The target is a bacterial DUF304 domain-containing protein.

Target sequence: MVFMGFQTSHAKIGYSRYEFGKIFQIYSQNVYAGLFRDFSFTEINGQFFISFREEAGKTPLITVEKRRLGPDTNLFVATTPGPKGQPVEIVRSEKIDLFAERLKDEINEMRENKTHSGLRVVS

Starting nanobody (both chains numbered sequentially): QLQLVESGGGLVQAGGSMRLSCAASGFIGNYATGWHRQAPGKQRELVAKIRFEGASYDDSVKGRFTISRDNTKNTVYLQMNSLKVEDTAVYYCAAIRYYIRSEYTYWGQGTQVTVSS

Predicted structure:
């Protein structure tokens, strides 16, 4: 049920199958590195948010949002909690492939610099 | 490691204009970038900052200074118009990288701006 809203057409459907697949691939690539253990999809007032969490029930480490800018134009935005817990945009793009590439690169840097992000380093 | 090098400072008469440049050693498109200044005997203060959605300014420079960024050249600019003696300071370029629940700031070495009457 959670992912059935990706299929088609109406205001209820936020992500295409291709878009969701690209985003999920980023999550799955980082599960084995120990960064994320929970992937969730949430609809709030017709908007769809995808969250990558360290654990279920915790505040998301990465939140992905798709915003409509116009009839044929959407914007993908990724945020992370900043130093005071405030959401900070870290990636934005109108093109899903570029968005996914940039988000993957950003998460890779965060993983390699865990001491800066407050994450524990696992050797 | 990101390195930042400022240029364009010098001596200018009050009422004049000057443009500072900050060259980054790598891609800065994902950074929040900005300019700080430190006058003799004073603490370093934020002057202008530019992010994805736009620019913000300290009240003392609003309407006179304009920050901009060219991501293809990895360069941040500060256009300073209607300069006043109190704008005299060392100007530092800064780039902020956000991490989960933290941040790291890269600083340049600074460039002197001196405004004479």
């Amino acid at each position: 049920m959670v992912f059935m809203g990706f299929q088609t057409s109406h205001a209820k459907i936020g992500y295409s199958r291709y878009e969701f697949g690209k985003i999920f691939q980023i999550y799955s690539q980082n599960v084995y590195a120990g960064l994320f253990r929970d992937f969730s999809f949430t609809e709030i007032n017709g908007q769809f948010f995808i969250s990558f969490r360290e654990e279920a029930g915790k505040t998301p480490l990465i939140t992905v949002e798709k915003r409509r800018l116009g009839p044929d134009t959407n914007l993908f935005v990724a945020t992370t909690p900043g130093p005071k817990g405030q959401p900070v945009e870290i990636v934005r793009s109108e093109k899903i492939d570029l968005f996914a590439e940039r988000l993957k690169d950003e998460i890779n840097e965060m993983r390699e610099n865990k001491t800066h992000s407050g994450l524990r380093v696992v050797s | 490691q990101l390195q930042l090098v400022e240029s364009g400072g010098g001596l200018v008469q009050a009422g004049g204009s000057m443009r500072l440049s900050c060259a980054a050693s790598g891609f800065i498109g994902n950074y929040a970038t900005g300019w700080h200044r430190q006058a003799p005997g004073k603490q370093r203060e934020l002057v202008a900052k530019i992010r994805f959605e736009g620019a913000s300014y300290d009240d003392s420079v609003k309407g006179r200074f304009t920050i901009s960024r060219d991501n293809t050249k990895n360069t941040v600019y500060l256009q300073m118009n209607s300069l006043k003696v109190e704008d005299t300071a060392v100007y530092y370029c800064a780039a902020i990288r956000y991490y989960i629940r933290s941040e790291y700031t890269y600083w340049g070495q600074g460039t002197q701006v001196t405004v004479s009457s």

All structures and effects on binding described here were computed, not measured.

## Design 1: R101→G

The first edit removed the side chain of R101, a residue in the binder's CDR3 loop that lay against target P81 and shared a backbone hydrogen bond with it. The design underperformed the starting nanobody in silico, and no reliable pose emerged. Glycine may have cost both packing and loop stiffness. The starting sequence remained the current lead.

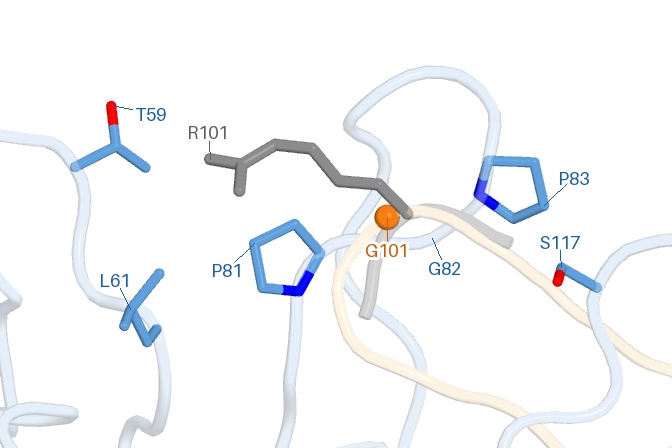
R101→G near target L61, P81 and P83, with the old side chain in gray, the new residue in orange and target residues in blue. Only one of the repeated predictions is pictured each time, with dashes for its possible hydrogen bonds; the text counts only contacts that most of the models share.

## Design 2: R51→Y/Y98→N

Binder R51, in CDR2, only grazed target V88 and E89, while Y98, in CDR3, rested on target P83 and V88. Together, the edits were expected to reduce affinity sharply. The variant could not be placed on the target with confidence. Losing an aromatic ring from a nonpolar patch is a plausible cause, though neither edit was tried alone.

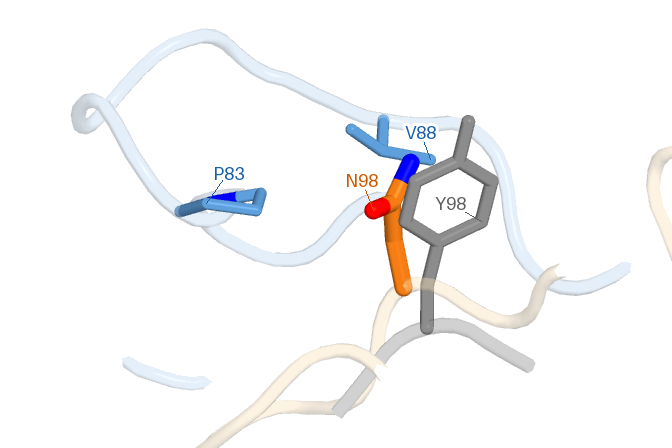
Y98→N laid onto the earlier design's pose, beside target P83 and V88.

## Design 3: F52→D/S102→F

In the binder's CDR2, F52 lay across target strand residues E89, I90 and R92. Binder S102, in CDR3, brushed target G82, P83 and G118. This design was expected to be a much weaker binder, and its pose was uncertain. Aspartate would replace a broad ring with a negative charge near target E89, although the added bulk at binder position 102 could also have mattered.

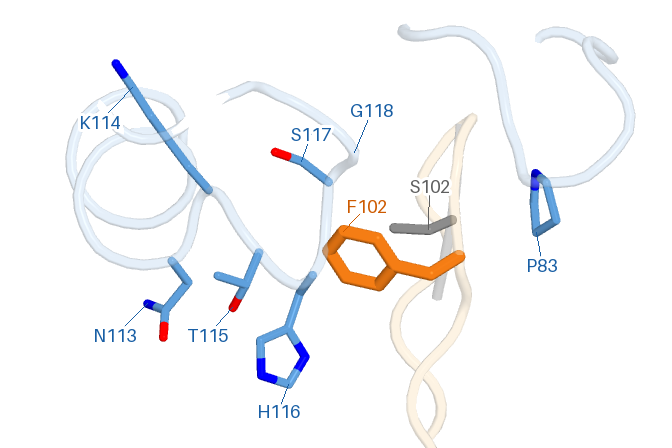
S102→F overlaid on the earlier pose, near target P83, H116, S117 and G118.

## Design 4: I100→M

Binder I100, in CDR3, nestled against two hydrophobic target residues, L61 and M110. Swapping it for methionine was expected to reduce affinity. There was no dependable pose to inspect, but methionine is also hydrophobic, which suggests that the shape of the side chain mattered here.

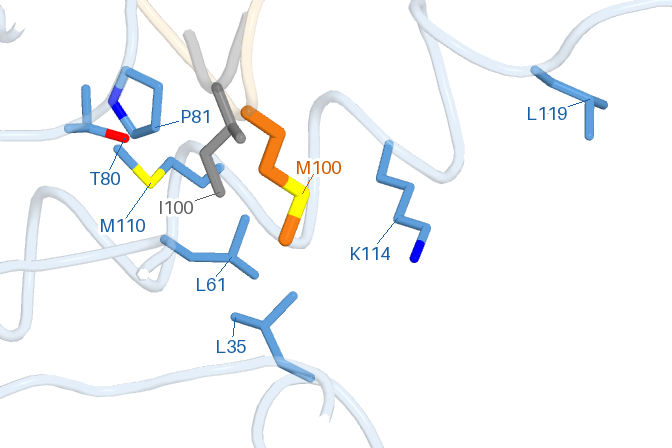
I100→M among target L35, L61, M110 and L119.

## Design 5: Y31→L

Binder Y31, in CDR1, had no consistent contact with the target. With leucine in its place, the design outperformed the starting nanobody in silico and became the current lead. L31 made no consistent contact either, so the contacts do not explain the gain. An indirect effect on the binder's loops is possible.

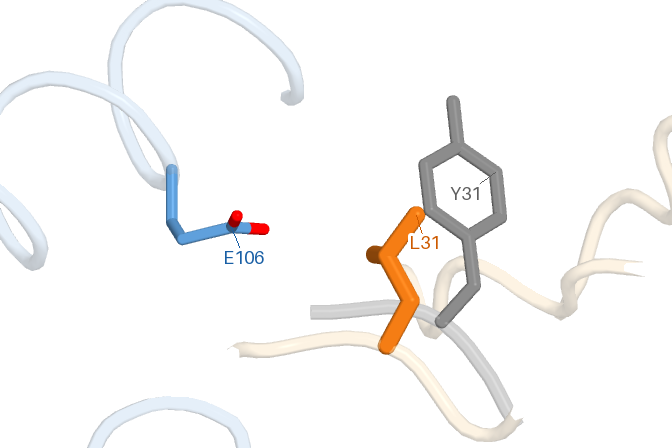
Y31→L, shown with target E106.

## Design 6: R51→H/S102→D

In the current lead, binder R51 formed a hydrogen bond to the backbone of target E89, and binder S102 skimmed target G82, P83, H116 and S117. The pair of edits was expected to enhance affinity, and both were carried forward alongside L31.

Binder H51 kept the hydrogen bond and also packed against target E89, while binder D102 remained only lightly engaged. The compact histidine ring may have fitted the strand better than a long arginine, but the gain cannot be assigned to either edit.

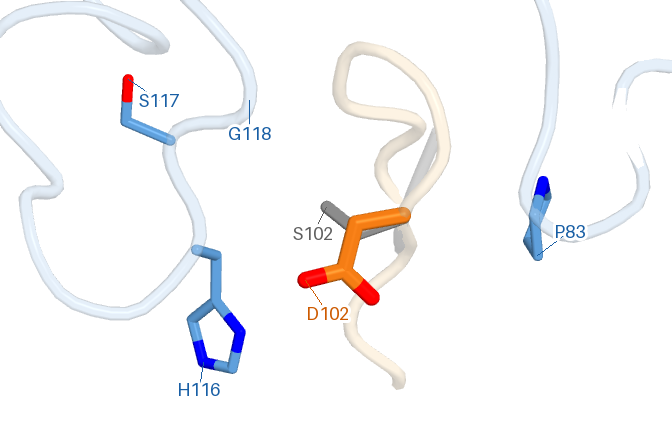
S102→D near target P83, H116, S117 and G118.

## Design 7: N30→T/R101→G

Binder N30, in CDR1, touched target I90 and hydrogen-bonded to target E106. Binder R101 still held target P81 through packing and a backbone bond. The design underperformed the current lead by a wide margin in silico.

Both hydrogen bonds survived, but both edited positions lost their packing, and binder Y104 came away from target H116. The hydrogen bonds were apparently not enough without the close fit around them.

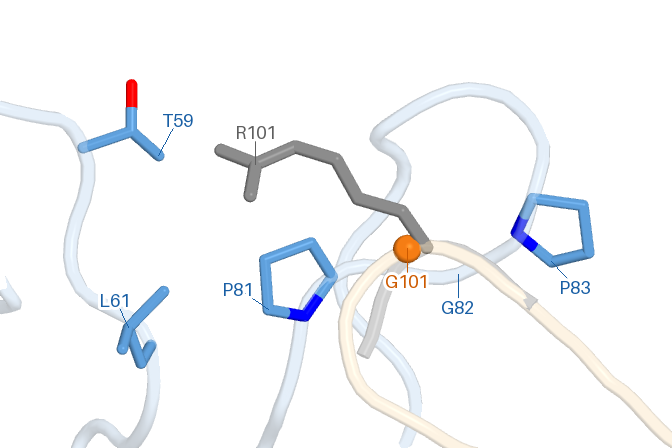
R101→G beside target P81, G82 and P83.

## Design 8: R97→N/R101→K

Two CDR3 arginines changed at once. Binder R97 formed a salt bridge with E106 on a target helix and leaned on target E109, while binder R101 sat against target P81. The result was expected to be a far weaker binder, and it had no trustworthy pose. Neutral asparagine cannot form a salt bridge, making it a natural suspect, but the lysine may have contributed too.

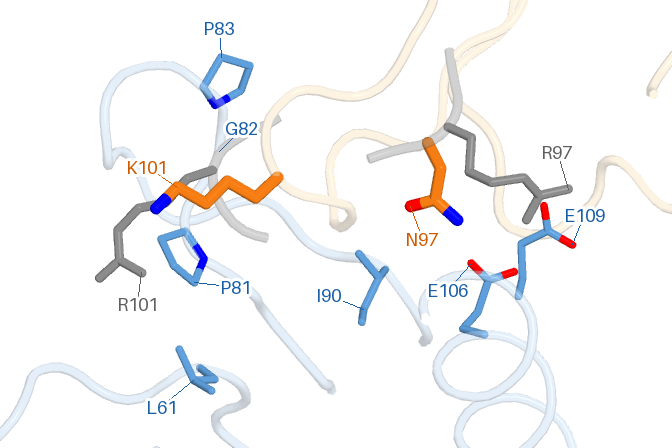
R97→N/R101→K laid onto the earlier pose, with target P81, E106 and E109.

## Design 9: I96→T

Binder I96, in CDR3, made no lasting contact with the target. Threonine at this position was expected to reduce affinity greatly. The complex could not be modelled confidently, and the contacts offer no explanation. Perhaps isoleucine supported the loop's shape in a way that a smaller, more polar residue could not.

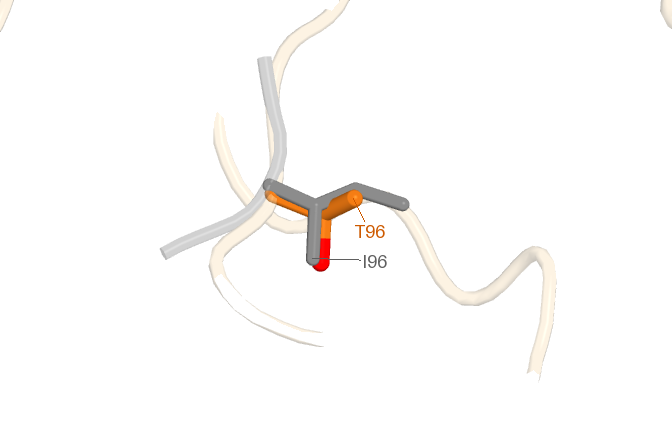
I96→T overlaid on the earlier pose, with no target residue near enough to draw.

## Design 10: D102→T

Binder D102 had only glancing contact with target G82, P83 and H116. The threonine variant was expected to be a stronger binder and took over as the current lead.

T102 settled against target H116 and S117, and binder Y99 also gained contact with S117, although binder N30 lost its hydrogen bond to target E106. A small, uncharged side chain with a methyl group probably lay against this target loop more comfortably than aspartate, which is costly to strip of water.

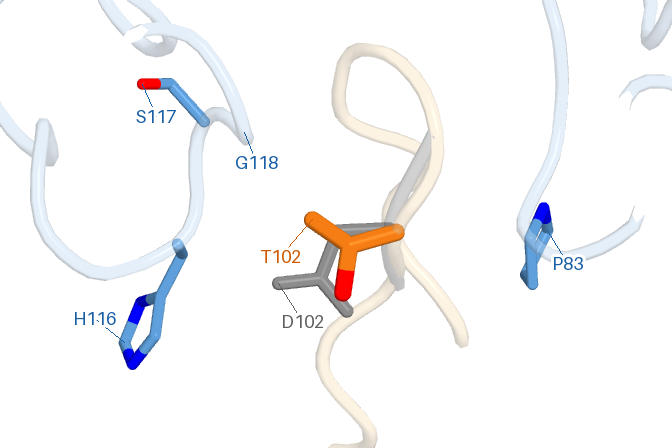
D102→T next to target P83, H116 and S117.

## Design 11: F52→D

This edit returned on its own, with binder F52 now covering target E89, I90, V91 and R92. The design heavily underperformed the current lead in silico and yielded no convincing pose. The aspartate was therefore enough to cause a large predicted loss, probably because it removed the ring's packing and brought a like charge close to target E89.

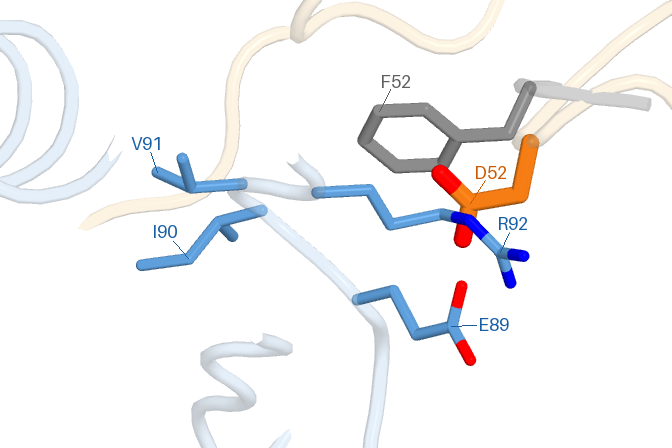
F52→D laid onto the earlier pose, along target E89, I90, V91 and R92.

## Design 12: N30→T

Binder N30, whose remaining contact was with target I90, was next changed by itself. Threonine was expected to reduce affinity substantially.

T30 hydrogen-bonded to target E106 but left target I90, and the pose shifted. Binder H51 lost its packing on target E89, while binder Y99 lost its hydrogen bond to target E109 and its contact with target H116. The new bond seems to have come at the expense of the wider fit.

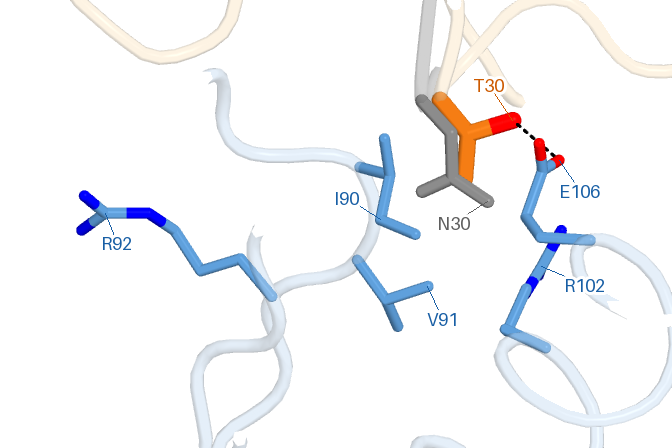
N30→T near target I90, R102 and E106.

## Design 13: R101→V

Valine replaced binder R101, which packed against target P81 and bonded to its backbone. This design was expected to be a much weaker binder than the current lead.

V101 nevertheless kept both interactions and added contact with target G118, to which binder I100 also gained a backbone hydrogen bond. These contacts do not account for the loss. Arginine's length or charge may have supplied something that valine, like glycine, lacked.

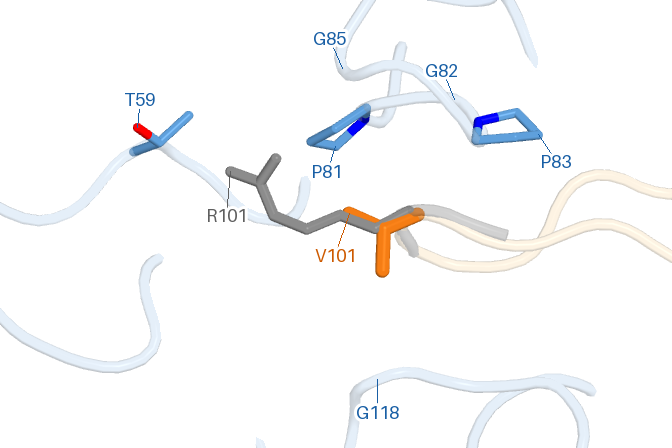
R101→V with target P81, P83 and G118.

## Design 14: N30→Y

Binder N30, resting on target I90, was exchanged this time for a large aromatic residue. In silico, the design underperformed badly.

Y30 reached target I90, V91 and R102, but the pose moved again. Binder H51 no longer packed against target E89, and binder Y99 parted from target H116 and S117. As with threonine, a local gain appears to have pulled other loops out of position.

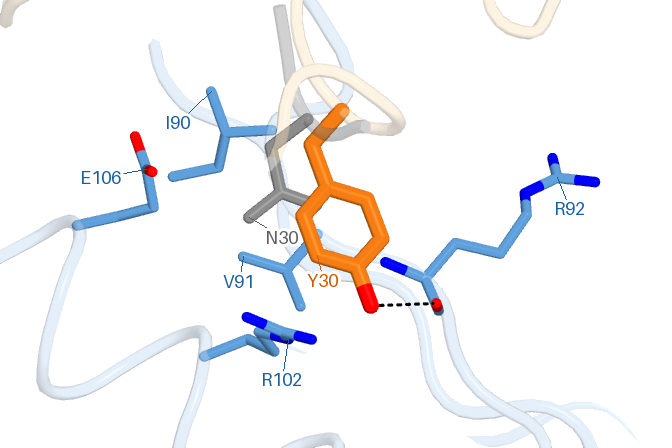
N30→Y beside target I90, V91 and R102.

## Design 15: Y99→K

Binder Y99, in CDR3, hydrogen-bonded to target E109 and spread over target E109, M110, N113, H116 and S117. Lysine was expected to reduce affinity.

K99 bonded to the backbone of target E109 but packed only on target M110. Binder H51 and T102 also lost packing with target E89 and S117, respectively. A positive charge can suit an acidic neighbor, but a thin, flexible chain probably could not replace the ring's broad surface.

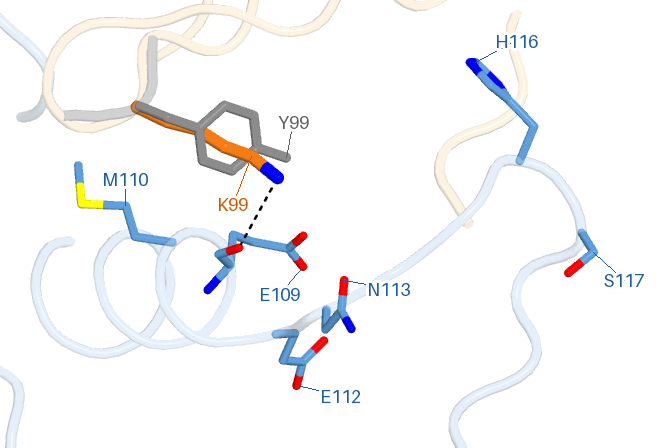
Y99→K among target E109, M110, N113, H116 and S117.

## Design 16: I100→L

In the current lead, binder I100 sat among target L61, M110 and L119 and shared a backbone hydrogen bond with target S117. Its isomer leucine was expected to make a far weaker binder.

L100 kept target L61 but otherwise turned to target L35 and K114, and the backbone bond disappeared. Binder H51 and Y99 lost some contacts too. Together with the methionine result, this suggests that the site favored isoleucine's branch close to the backbone.

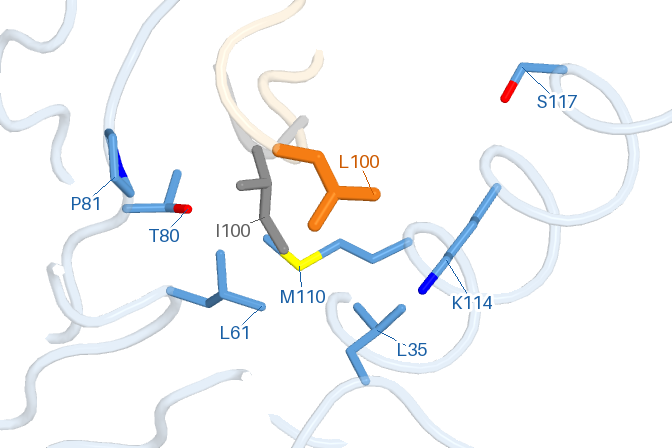
I100→L surrounded by target L35, L61, M110 and K114.

## Design 17: F52→W

Binder F52, lying along the target strand from E89 to R92, was enlarged to tryptophan. The design underperformed the current lead in silico.

W52 touched target E89 and R92 but no longer I90 or V91, and binder H51 lost both its hydrogen bond and its packing with target E89. The larger ring probably could not sit as closely on the strand and disturbed its neighbor.

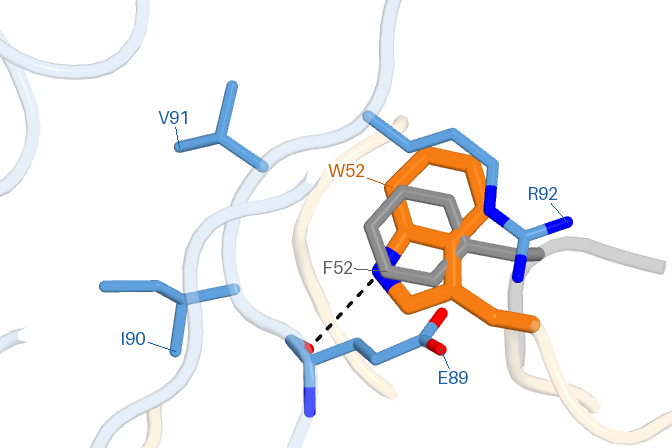
F52→W against target E89, I90, V91 and R92.

## What the predictions favor

The best design overall was design 10, carrying Y31→L/R51→H/S102→T relative to the start. It was expected to be a much stronger binder than the starting nanobody, although its interface was predicted with only moderate confidence.

Final sequence: QLQLVESGGGLVQAGGSMRLSCAASGFIGNLATGWHRQAPGKQRELVAKIHFEGASYDDSVKGRFTISRDNTKNTVYLQMNSLKVEDTAVYYCAAIRYYIRTEYTYWGQGTQVTVSS

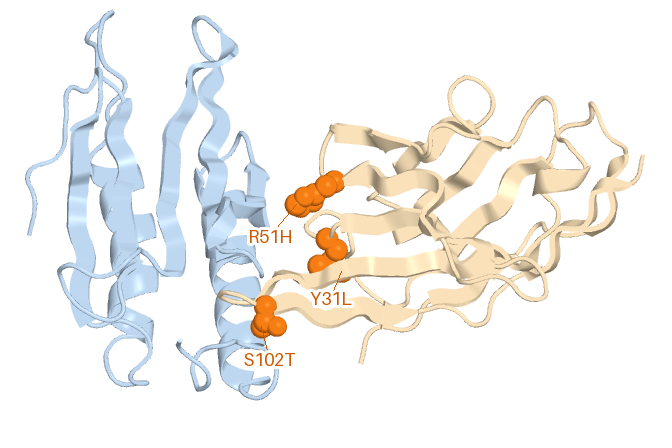
The whole final complex, with the target in pale blue, the binder in pale orange and the side chains changed by Y31→L/R51→H/S102→T as orange spheres.

CDR3 carried most of the modelled interface. The predictions favor a broad aromatic residue at binder position 99, spanning target E109, M110 and the following loop, and isoleucine at 100 against target L61, M110 and L119. They also favor arginine at binder position 101 beside target P81, and a small, neutral threonine at 102 against target H116 and S117. Binder R97, paired with target E106, and binder Y98, on target P83 and V88, look worth keeping, though each was changed only alongside another edit.

Along the target strand from E89 to R92, the preferred binder residues were phenylalanine at 52 and asparagine at 30, with histidine at 51 supported only as part of a double edit. Away from direct contact, the predictions favor leucine over tyrosine at binder position 31 and isoleucine over threonine at 96.

The binder changes to avoid, by these predictions, are an acid or a larger ring at 52, threonine or tyrosine at 30, lysine at 99, glycine or valine at 101, and even leucine or methionine at 100. A new contact at one position is best judged by what happens to the fit of all three loops.